The starting design is an antibody Fv set against a bacterial 4-carboxymuconolactone decarboxylase. Its heavy-chain CDR-H2 loop lies across the target's helices, while loops from both chains surround the target's C-terminal tail. All structures and binding outcomes here are computed, and none has been tested experimentally.

Target: MQDEQYQQGLSTRREVMGDAFVDRALAGTTPFTQPIQDHISRNAWGDVWQREGLDRKTRSLVTVAMLTALGKQHELKGHLRGALNNGATVQELQEVLLHAAVYCGIPASVDAFRTAAEVIDGA

Starting design: VH: QVQLQESGPGLVKPSETLSLTCTVSGGPLISDGDYLTWIRQSPGKGLEWIGHIDDDLFIFYNPSLKSRLTISIDTSKTQFSLKLSSVTAADTAIYYCVRVEKKKKRRIWGQGTMVTVSS VL: DIQMTQSPSSLSASVGDRVTITCQASQDVYNKLNWYQQKPGKAPKLLIYDATSLQTGVPSRFSGSGSGTDFTFTISSLQPEDIATYFCQHKLVNSSAFGGGTKVEIK

Predicted structure:
Amino acid sequence: MQDEQYQQGLSTRREVMGDAFVDRALAGTTPFTQPIQDHISRNAWGDVWQREGLDRKTRSLVTVAMLTALGKQHELKGHLRGALNNGATVQELQEVLLHAAVYCGIPASVDAFRTAAEVIDGA
Amino acid sequence: QVQLQESGPGLVKPSETLSLTCTVSGGPLISDGDYLTWIRQSPGKGLEWIGHIDDDLFIFYNPSLKSRLTISIDTSKTQFSLKLSSVTAADTAIYYCVRVEKKKKRRIWGQGTMVTVSS
Amino acid sequence: DIQMTQSPSSLSASVGDRVTITCQASQDVYNKLNWYQQKPGKAPKLLIYDATSLQTGVPSRFSGSGSGTDFTFTISSLQPEDIATYFCQHKLVNSSAFGGGTKVEIK
Repeated sequence: MQDEQYQQGLSTRREVMGDAFVDRALAGTTPFTQPIQDHISRNAWGDVWQREGLDRKTRSLVTVAMLTALGKQHELKGHLRGALNNGATVQELQEVLLHAAVYCGIPASVDAFRTAAEVIDGA
Repeated sequence: QVQLQESGPGLVKPSETLSLTCTVSGGPLISDGDYLTWIRQSPGKGLEWIGHIDDDLFIFYNPSLKSRLTISIDTSKTQFSLKLSSVTAADTAIYYCVRVEKKKKRRIWGQGTMVTVSS
Repeated sequence: DIQMTQSPSSLSASVGDRVTITCQASQDVYNKLNWYQQKPGKAPKLLIYDATSLQTGVPSRFSGSGSGTDFTFTISSLQPEDIATYFCQHKLVNSSAFGGGTKVEIK
């Protein structure tokens, strides 16, 4: 369970969030934060994200909506990029944030729009 | 002050891997709000965006190249790299690395390096 | 993918003429569109960013307009030094494409 589930989870995390991003997260881990990083790779990415009932794009869009509702802007920024990497369009993200305004509140949606505006600007 | 220089072989055989490195000098590899990007220019396709790395090190690829493409960084060497596998004559182009400084609203281009795919 | 259609592919005009170049995106790119000038043997030079904003040091005869899918670049009074190829680029974070370019010549 530990090695295979963790390894598969880390592989999926890298595919969605990007290798450089994951390398920085792992390199920045301390003995105090190690357990949460292990939990993320094993139990989010190695378990729930392995299920076939929703494709990865849909899982990313749902994750964006939940993080918007929670007001977790740092985590939201990463998952906005992950959603785009998984084939979401900028318009689909706009629609998800707008939908969240109705069900999760306008202030949370406006804050998420500010974060997204920084993310959608390209090179 | 900040300067970019592309390096790599000018000639690559078909089906092999094109490998280029961009070295950043006169400053850090990437600063807050900066992007590092690869762009190529060919007679057949004109200018084409290849991919980029943002200031949180997230990488985006041109979907048409993504299956053959790897972009990476080496912060210890202040380098930013491109690998494109299974090349054909259609990959013959001038390759530019570009630093996009979004806060300063400017772009710093490398000199460009010609890569020819030929037997 | 979001394609850019630029027209015309070339034009010839006299010094002092107004020159207009258009780009159409296949999907909404908001205001995320740049205009570049490229002279032979040189890297492209950014003239207009975010559809309408003039880059520092670029003469005011250059301008851009439009949003969404339809964009226009204008040289209000063509000068001899404006001989170049011009092109647009949309730049969303996970999608970018350039127009095919417009070669501008002086008669």

Binder residues carry H: or L: for the heavy or light chain, numbered sequentially along each, and target residues have no prefix. Initially, H:Asp54, H:Asp55 and H:Asp56 pair with Arg81, and H:Phe58 rests against Met17, Arg81, Gly82 and Asn85. L:Lys32, L:Lys91 and H:Lys102 pair with Asp121 in the tail.

Begin with H:H52A/H:D54E/H:D55T/L:L92Y. H:His52 touches Ala123, the aspartates bridge to Arg81, and L:Leu92 contacts Val90. What is the predicted verdict? Neutral, so the starting design stays. H:Glu54 reaches both Lys77 and Arg81, and L:Tyr92 still meets Val90, but H:Thr55 and H:Asp56 make no salt bridge to Arg81. Gains and losses may cancel.

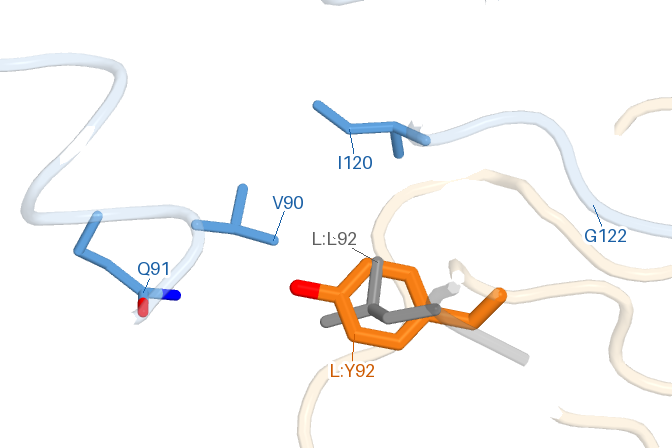
L:L92Y near Val90, Gln91, Ile120 and Gly122, with the old side chain gray, the new one orange and target residues blue. Each close-up shows one of several predicted models, with close polar atoms joined by dashes; a bond that most other predictions lack is treated as absent in the text.

In H:H52Y/H:D56N/L:K32L/L:L92Y, the contacts at stake are H:His52 with Ala123, H:Asp56 with Arg24, Lys77 and Arg81, L:Lys32 with Asp121, and L:Leu92 with Val90. Is the predicted effect on affinity positive, negative or null? Positive, making this the best design so far. The tyrosines keep the old contacts, while H:Asn56 only grazes the target. L:Leu32 gives up a salt bridge but lies against Ile120 and Asp121. That added nonpolar contact may help, though no mutation is isolated.

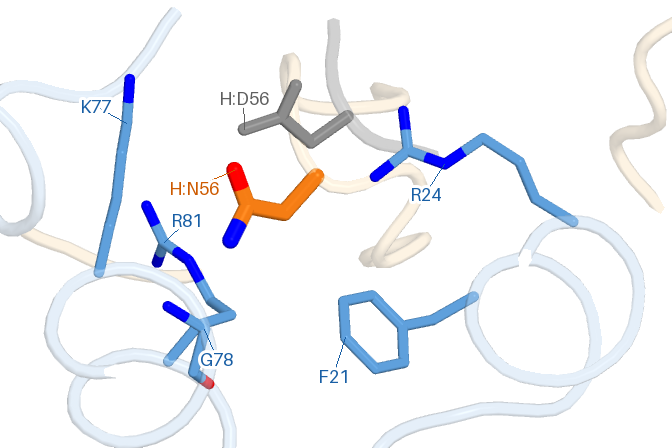
H:D56N with Phe21, Arg24, Lys77 and Arg81.

On this new background comes H:Y52V/H:L57D/L:K91H/L:V93I. H:Tyr52 touches Ala123, H:Leu57 meets Ala20 and Arg24, L:Lys91 pairs with Asp121, and L:Val93 contacts Leu84, Val90 and Ile120. Does modelled binding drop? No, it holds about steady, and nothing carries forward. H:Val52 loses contact, H:Asp57 bridges to Arg24, and L:His91 hydrogen-bonds to Asp121. L:Ile93 shifts toward Val119 while keeping the backbone hydrogen bond to Ile120. The new salt bridge may simply offset losses elsewhere.

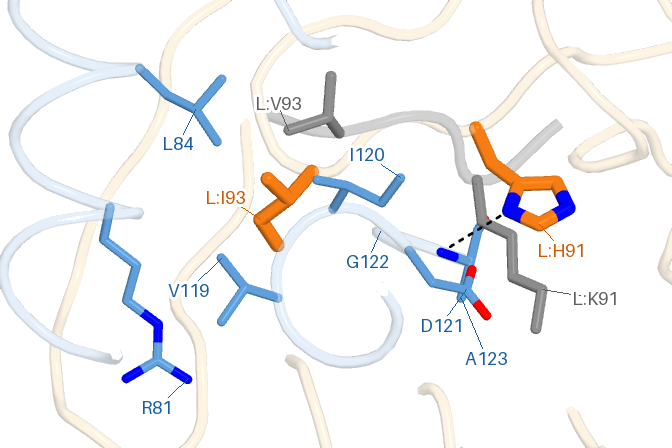
L:V93I/L:K91H with Leu84 and the stretch from Val119 to Ala123.

Next, H:D55S/H:F58D/L:D50Y/L:N94G alters the aspartate now paired with Lys77, the ring against Met17 and Gly82, an aspartate close to the like-charged Asp121, and an asparagine brushing Leu84. Is the target expected to be bound less tightly? Yes, less tightly, and the variant is dropped. H:Asp58 bridges to Arg81 and L:Tyr50 hydrogen-bonds to Asp121, while H:Ser55 and L:Gly94 make no lasting contact. The new polar bonds probably cannot replace the ring's broad coverage.

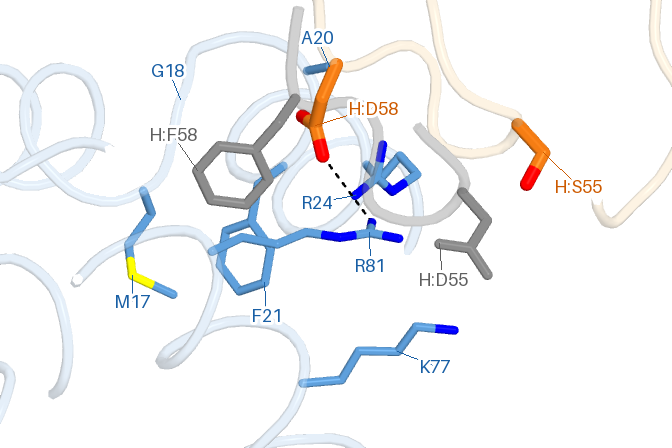
H:F58D/H:D55S with Met17, Phe21, Arg24, Lys77 and Arg81.

Consider H:D32N/L:L32Y/L:V93H/L:N94F. H:Asp32 pairs with Lys77, L:Leu32 contacts Ile120 and Asp121, and L:Val93 and L:Asn94 both reach Leu84. What verdict do the predictions give? Neutral, so none is kept. H:Asn32 loses the salt bridge, L:Tyr32 adds a hydrogen bond to the Ala117 backbone, and L:Phe94 meets Arg81, Leu84 and Val119. L:His93 preserves the backbone bond to Ile120. This edge seems to accommodate rings without clear benefit.

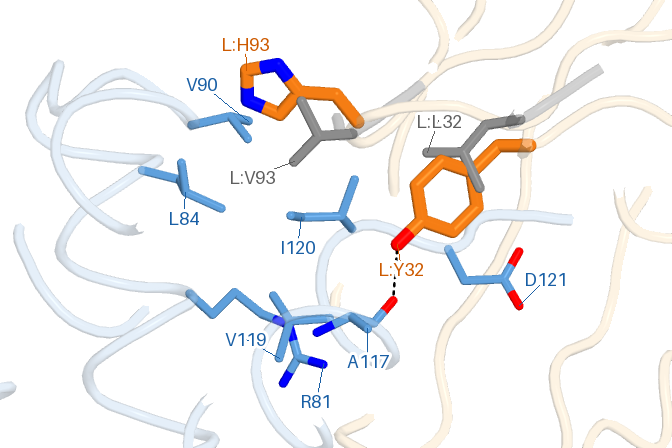
L:V93H/L:L32Y with Leu84, Val90, Ala117, Ile120 and Asp121.

H:N56D/H:L57R changes an asparagine that skims Phe21, Arg24, Lys77 and Gly78, and a leucine against Ala20 and Arg24. Is the computed effect on affinity positive, negative or null? Positive, and both mutations enter the best design so far. The restored H:Asp56 bridges to Arg24, Lys77 and Arg81 and contacts Phe21. H:Arg57 keeps the leucine's contacts despite bringing like charge near Arg24. An acid suits this basic patch, but the arginine's share of the gain is unresolved.

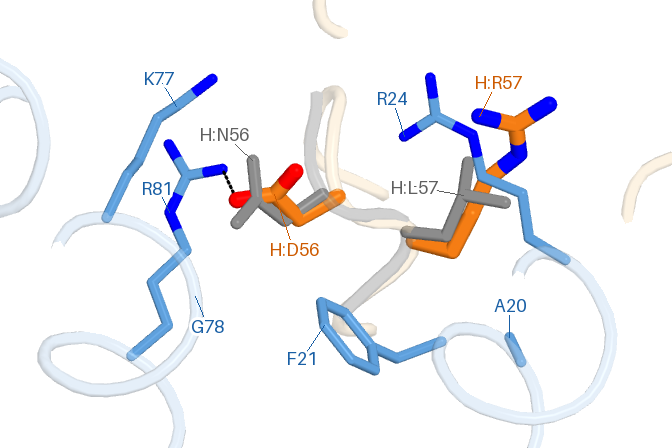
H:N56D/H:L57R with Ala20, Phe21, Arg24, Lys77 and Arg81.

Now judge H:Y52F/L:L32R/L:K91N. H:Tyr52 touches Gly122 and Ala123, L:Leu32 meets Ile120 and Asp121, and L:Lys91 bridges to Asp121. Does predicted binding drop? Yes, it drops, and the variant is set aside. L:Arg32 takes over the salt bridge, L:Asn91 hydrogen-bonds to Asp121, and H:Phe52 retains only Ala123. Farther away, H:Phe58 loses Gly82 and Asn85, which may matter more than these local exchanges.

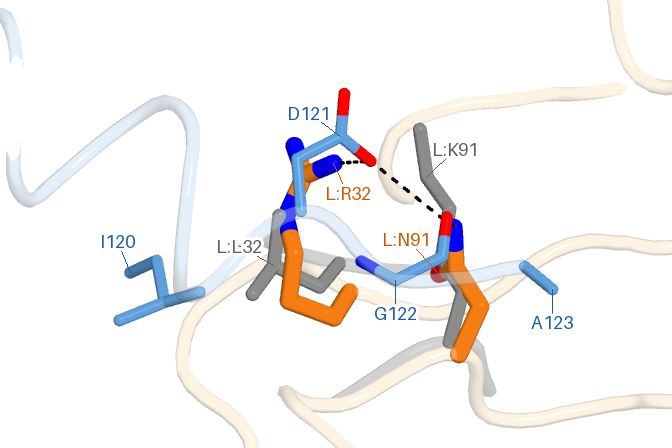
L:K91N/L:L32R with Ile120, Asp121, Gly122 and Ala123.

Take H:Y35S/H:D55L/H:V100I. H:Tyr35 hydrogen-bonds to Arg81 and covers Gly122 and Ala123, H:Asp55 pairs with Lys77 and Arg81, and H:Val100 touches Ala123. Will the modelled target be held less tightly? Yes, so these mutations are left behind. H:Ile100 still meets Ala123, but H:Ser35 falls out of contact and H:Leu55 retains only a backbone bond to Arg24. Uncovering the tail and removing the acid could both contribute.

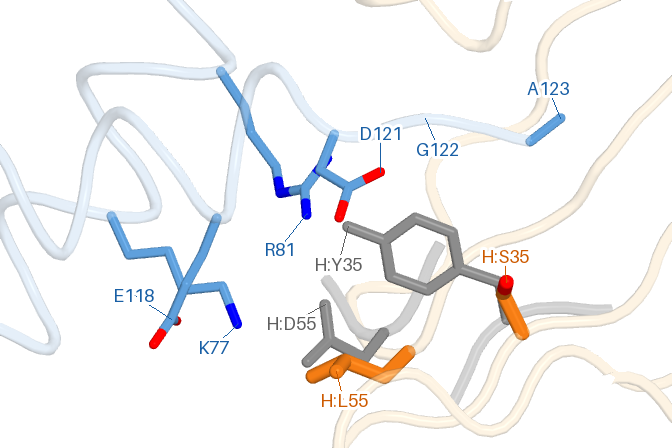
H:D55L/H:Y35S with Lys77, Arg81, Gly122 and Ala123.

H:D55Q/H:F58V/L:K91H replaces that same acid, the ring now spanning Met17, Phe21, Arg81, Gly82 and Asn85, and the lysine paired with Asp121. What is the computed verdict? Detrimental, and the best design so far stands. H:Gln55 and H:Val58 hardly reach the target, while L:His91 hydrogen-bonds to Asp121. That histidine appeared earlier in a neutral variant, so suspicion falls on the heavy-chain mutations.

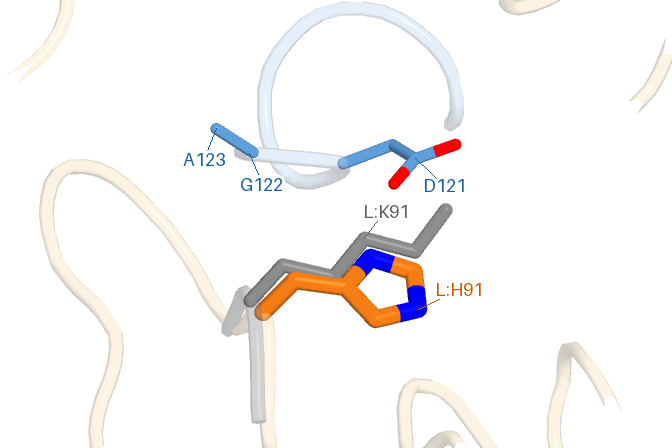
L:K91H with Asp121, Gly122 and Ala123.

With H:Y35F/L:Y92S/L:V93T, the residues replaced are the tyrosine linking Arg81 to the tail, the tyrosine against Val90, and the valine among Leu84, Val90 and Ile120. Is the expected effect on affinity positive, negative or null? Strongly negative, so nothing is kept. H:Phe35 still covers the tail but cannot hydrogen-bond to Arg81. L:Thr93 adds hydrogen bonds to the target's backbone, yet leaves Val90, which L:Ser92 only brushes. Small polar residues probably suit this hydrophobic patch poorly.

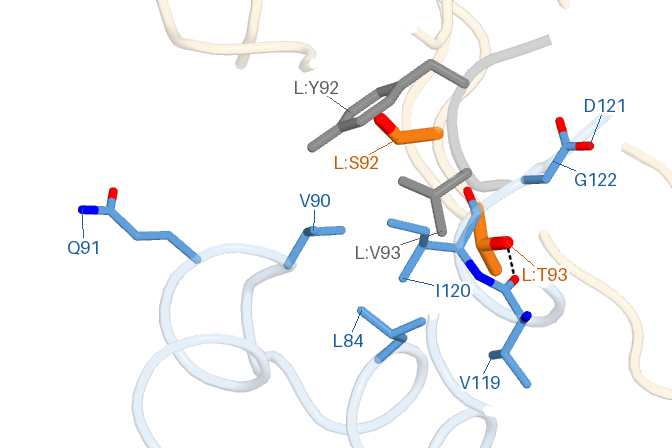
L:V93T/L:Y92S with Leu84, Val90, Val119 and Ile120.

Try H:Y52H/L:N94P, where the tyrosine touches Gly122 and Ala123 and the asparagine grazes Leu84. Does computed binding drop? No, it stays about level, and the best design so far is unchanged. H:His52 keeps Ala123, and L:Pro94 makes no persistent contact. Neither original side chain appears essential.

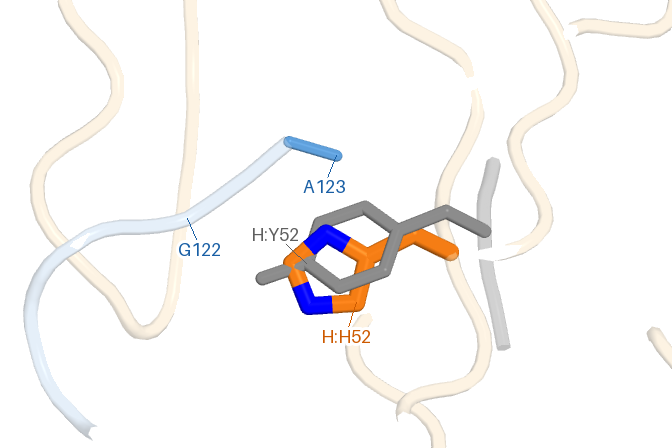
H:Y52H with Gly122 and Ala123.

H:Y35T/H:Y52A/L:V93W changes both tyrosines over Gly122 and Ala123, along with the valine beside Leu84, Val90 and Ile120. Is the target predicted to be bound less tightly? Yes, much less tightly, and the variant is discarded. H:Thr35 scarcely reaches Gly122, H:Ala52 loses contact, and L:Trp93 turns toward Arg81 and Val119. Alanine at H:52 was tolerated earlier, so shrinking both neighbors together, or adding the bulky tryptophan, seems the likelier cost.

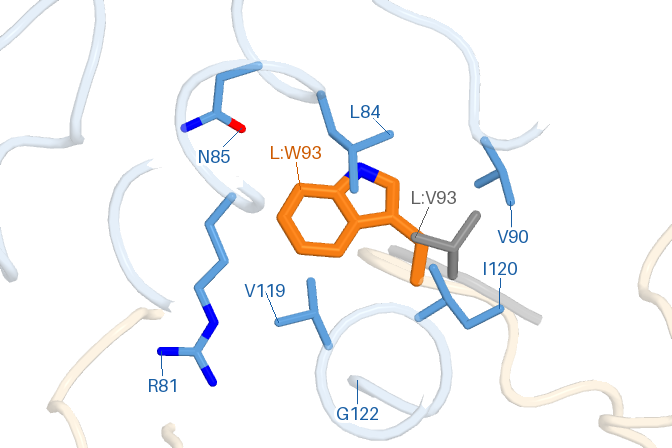
L:V93W with Arg81, Leu84, Val90, Val119 and Ile120.

H:Y35L/H:Y52H/L:Y92L replaces the same tyrosines over the tail, including the one bonded to Arg81, plus the tyrosine against Val90. What is the predicted verdict? Beneficial, and this becomes the best design so far. H:Leu35 covers Gly122 and Ala123, H:His52 keeps Ala123, and L:Leu92 keeps Val90. The latter two restore starting residues and were swapped in neutral variants, which points tentatively to H:Leu35. Its hydrogen bond to Arg81 is evidently dispensable when tyrosine gives way, though the contacts do not explain why leucine should fit better.

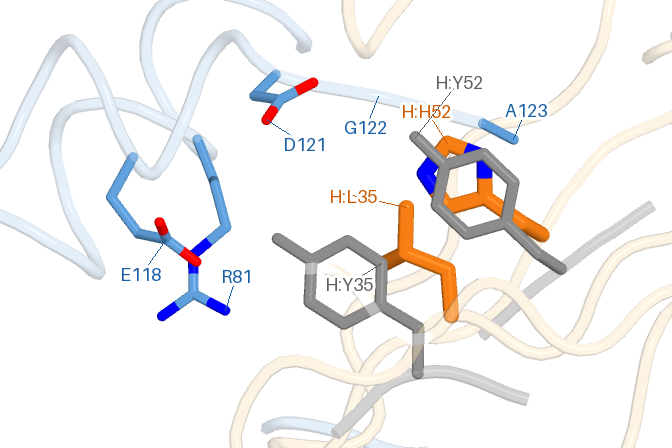
H:Y35L/H:Y52H with Arg81, Gly122 and Ala123.

From there, judge H:R57G/H:F58Y/H:K102D/L:Y30F. H:Arg57 meets Ala20 and Arg24, H:Phe58 spans the helices, H:Lys102 engages Glu118 and Asp121, and L:Tyr30 touches Val90 and hydrogen-bonds to Gln94. Is the modelled effect on affinity positive, negative or null? Strongly negative, so the variant is not kept. H:Gly57 makes only glancing contact, and L:Phe30 gains Ile120 but loses its hydrogen bond. H:Tyr58 bonds to the Met17 and Arg81 backbones while leaving Gly82 and Asn85. H:Asp102 disengages, plausibly repelled by the target's acids.

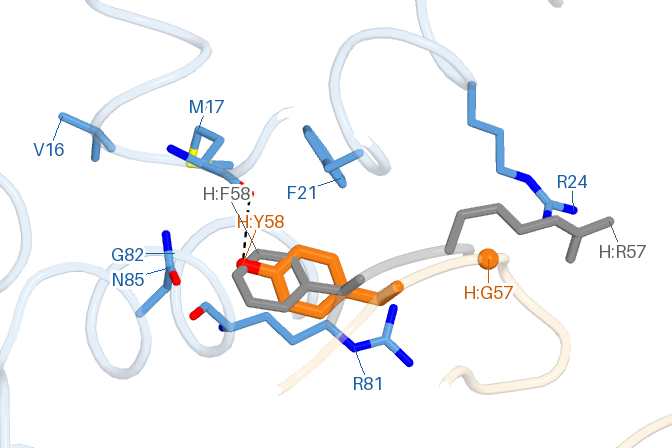
H:F58Y/H:R57G with Met17, Phe21, Arg24, Arg81, Gly82 and Asn85.

The best design overall carries H:Y35L/H:L57R/L:K32L relative to the start. Its predicted binding is far better, and its interface is modelled with confidence.

Final design: VH: QVQLQESGPGLVKPSETLSLTCTVSGGPLISDGDLLTWIRQSPGKGLEWIGHIDDDRFIFYNPSLKSRLTISIDTSKTQFSLKLSSVTAADTAIYYCVRVEKKKKRRIWGQGTMVTVSS VL: DIQMTQSPSSLSASVGDRVTITCQASQDVYNLLNWYQQKPGKAPKLLIYDATSLQTGVPSRFSGSGSGTDFTFTISSLQPEDIATYFCQHKLVNSSAFGGGTKVEIK

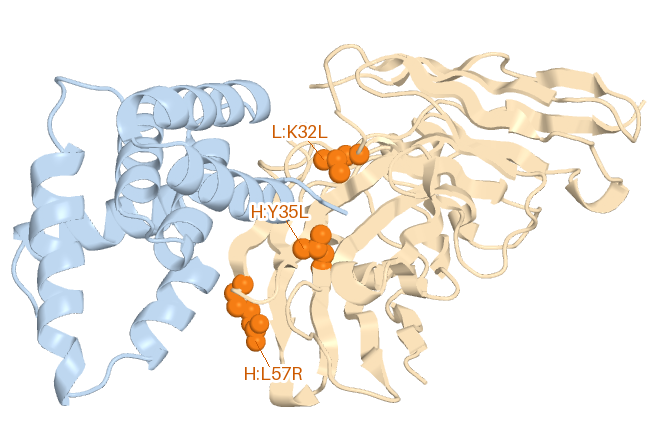
The final complex, with the target pale blue, the binder pale orange and the side chains that differ from the start as orange spheres.

On the helices, the predictions favor acids at H:54 and H:56 facing Arg81, with phenylalanine at H:58. Every variant predicted to bind worse loses that ring's contact with Gly82, whether or not the ring itself is mutated. Arginine at H:57 is acceptable even beside Arg24.

Around the tail, they favor leucine at H:35 over Gly122 and Ala123, leucine at L:32 against Ile120, and lysines at L:91 and H:102 near Asp121 and Glu118. L:92 is best kept as a sizable hydrophobic residue against Val90, and L:93 as a modest one whose backbone bonds to Ile120. H:52 and L:94 appear more forgiving.

Since mutations came in groups, the cautions are inferences: avoid replacing H:Phe58, putting small polar residues at H:35 or L:92, or placing an acid at H:102. Extra hydrogen bonds do not reliably improve predicted binding when nonpolar contact is given up for them.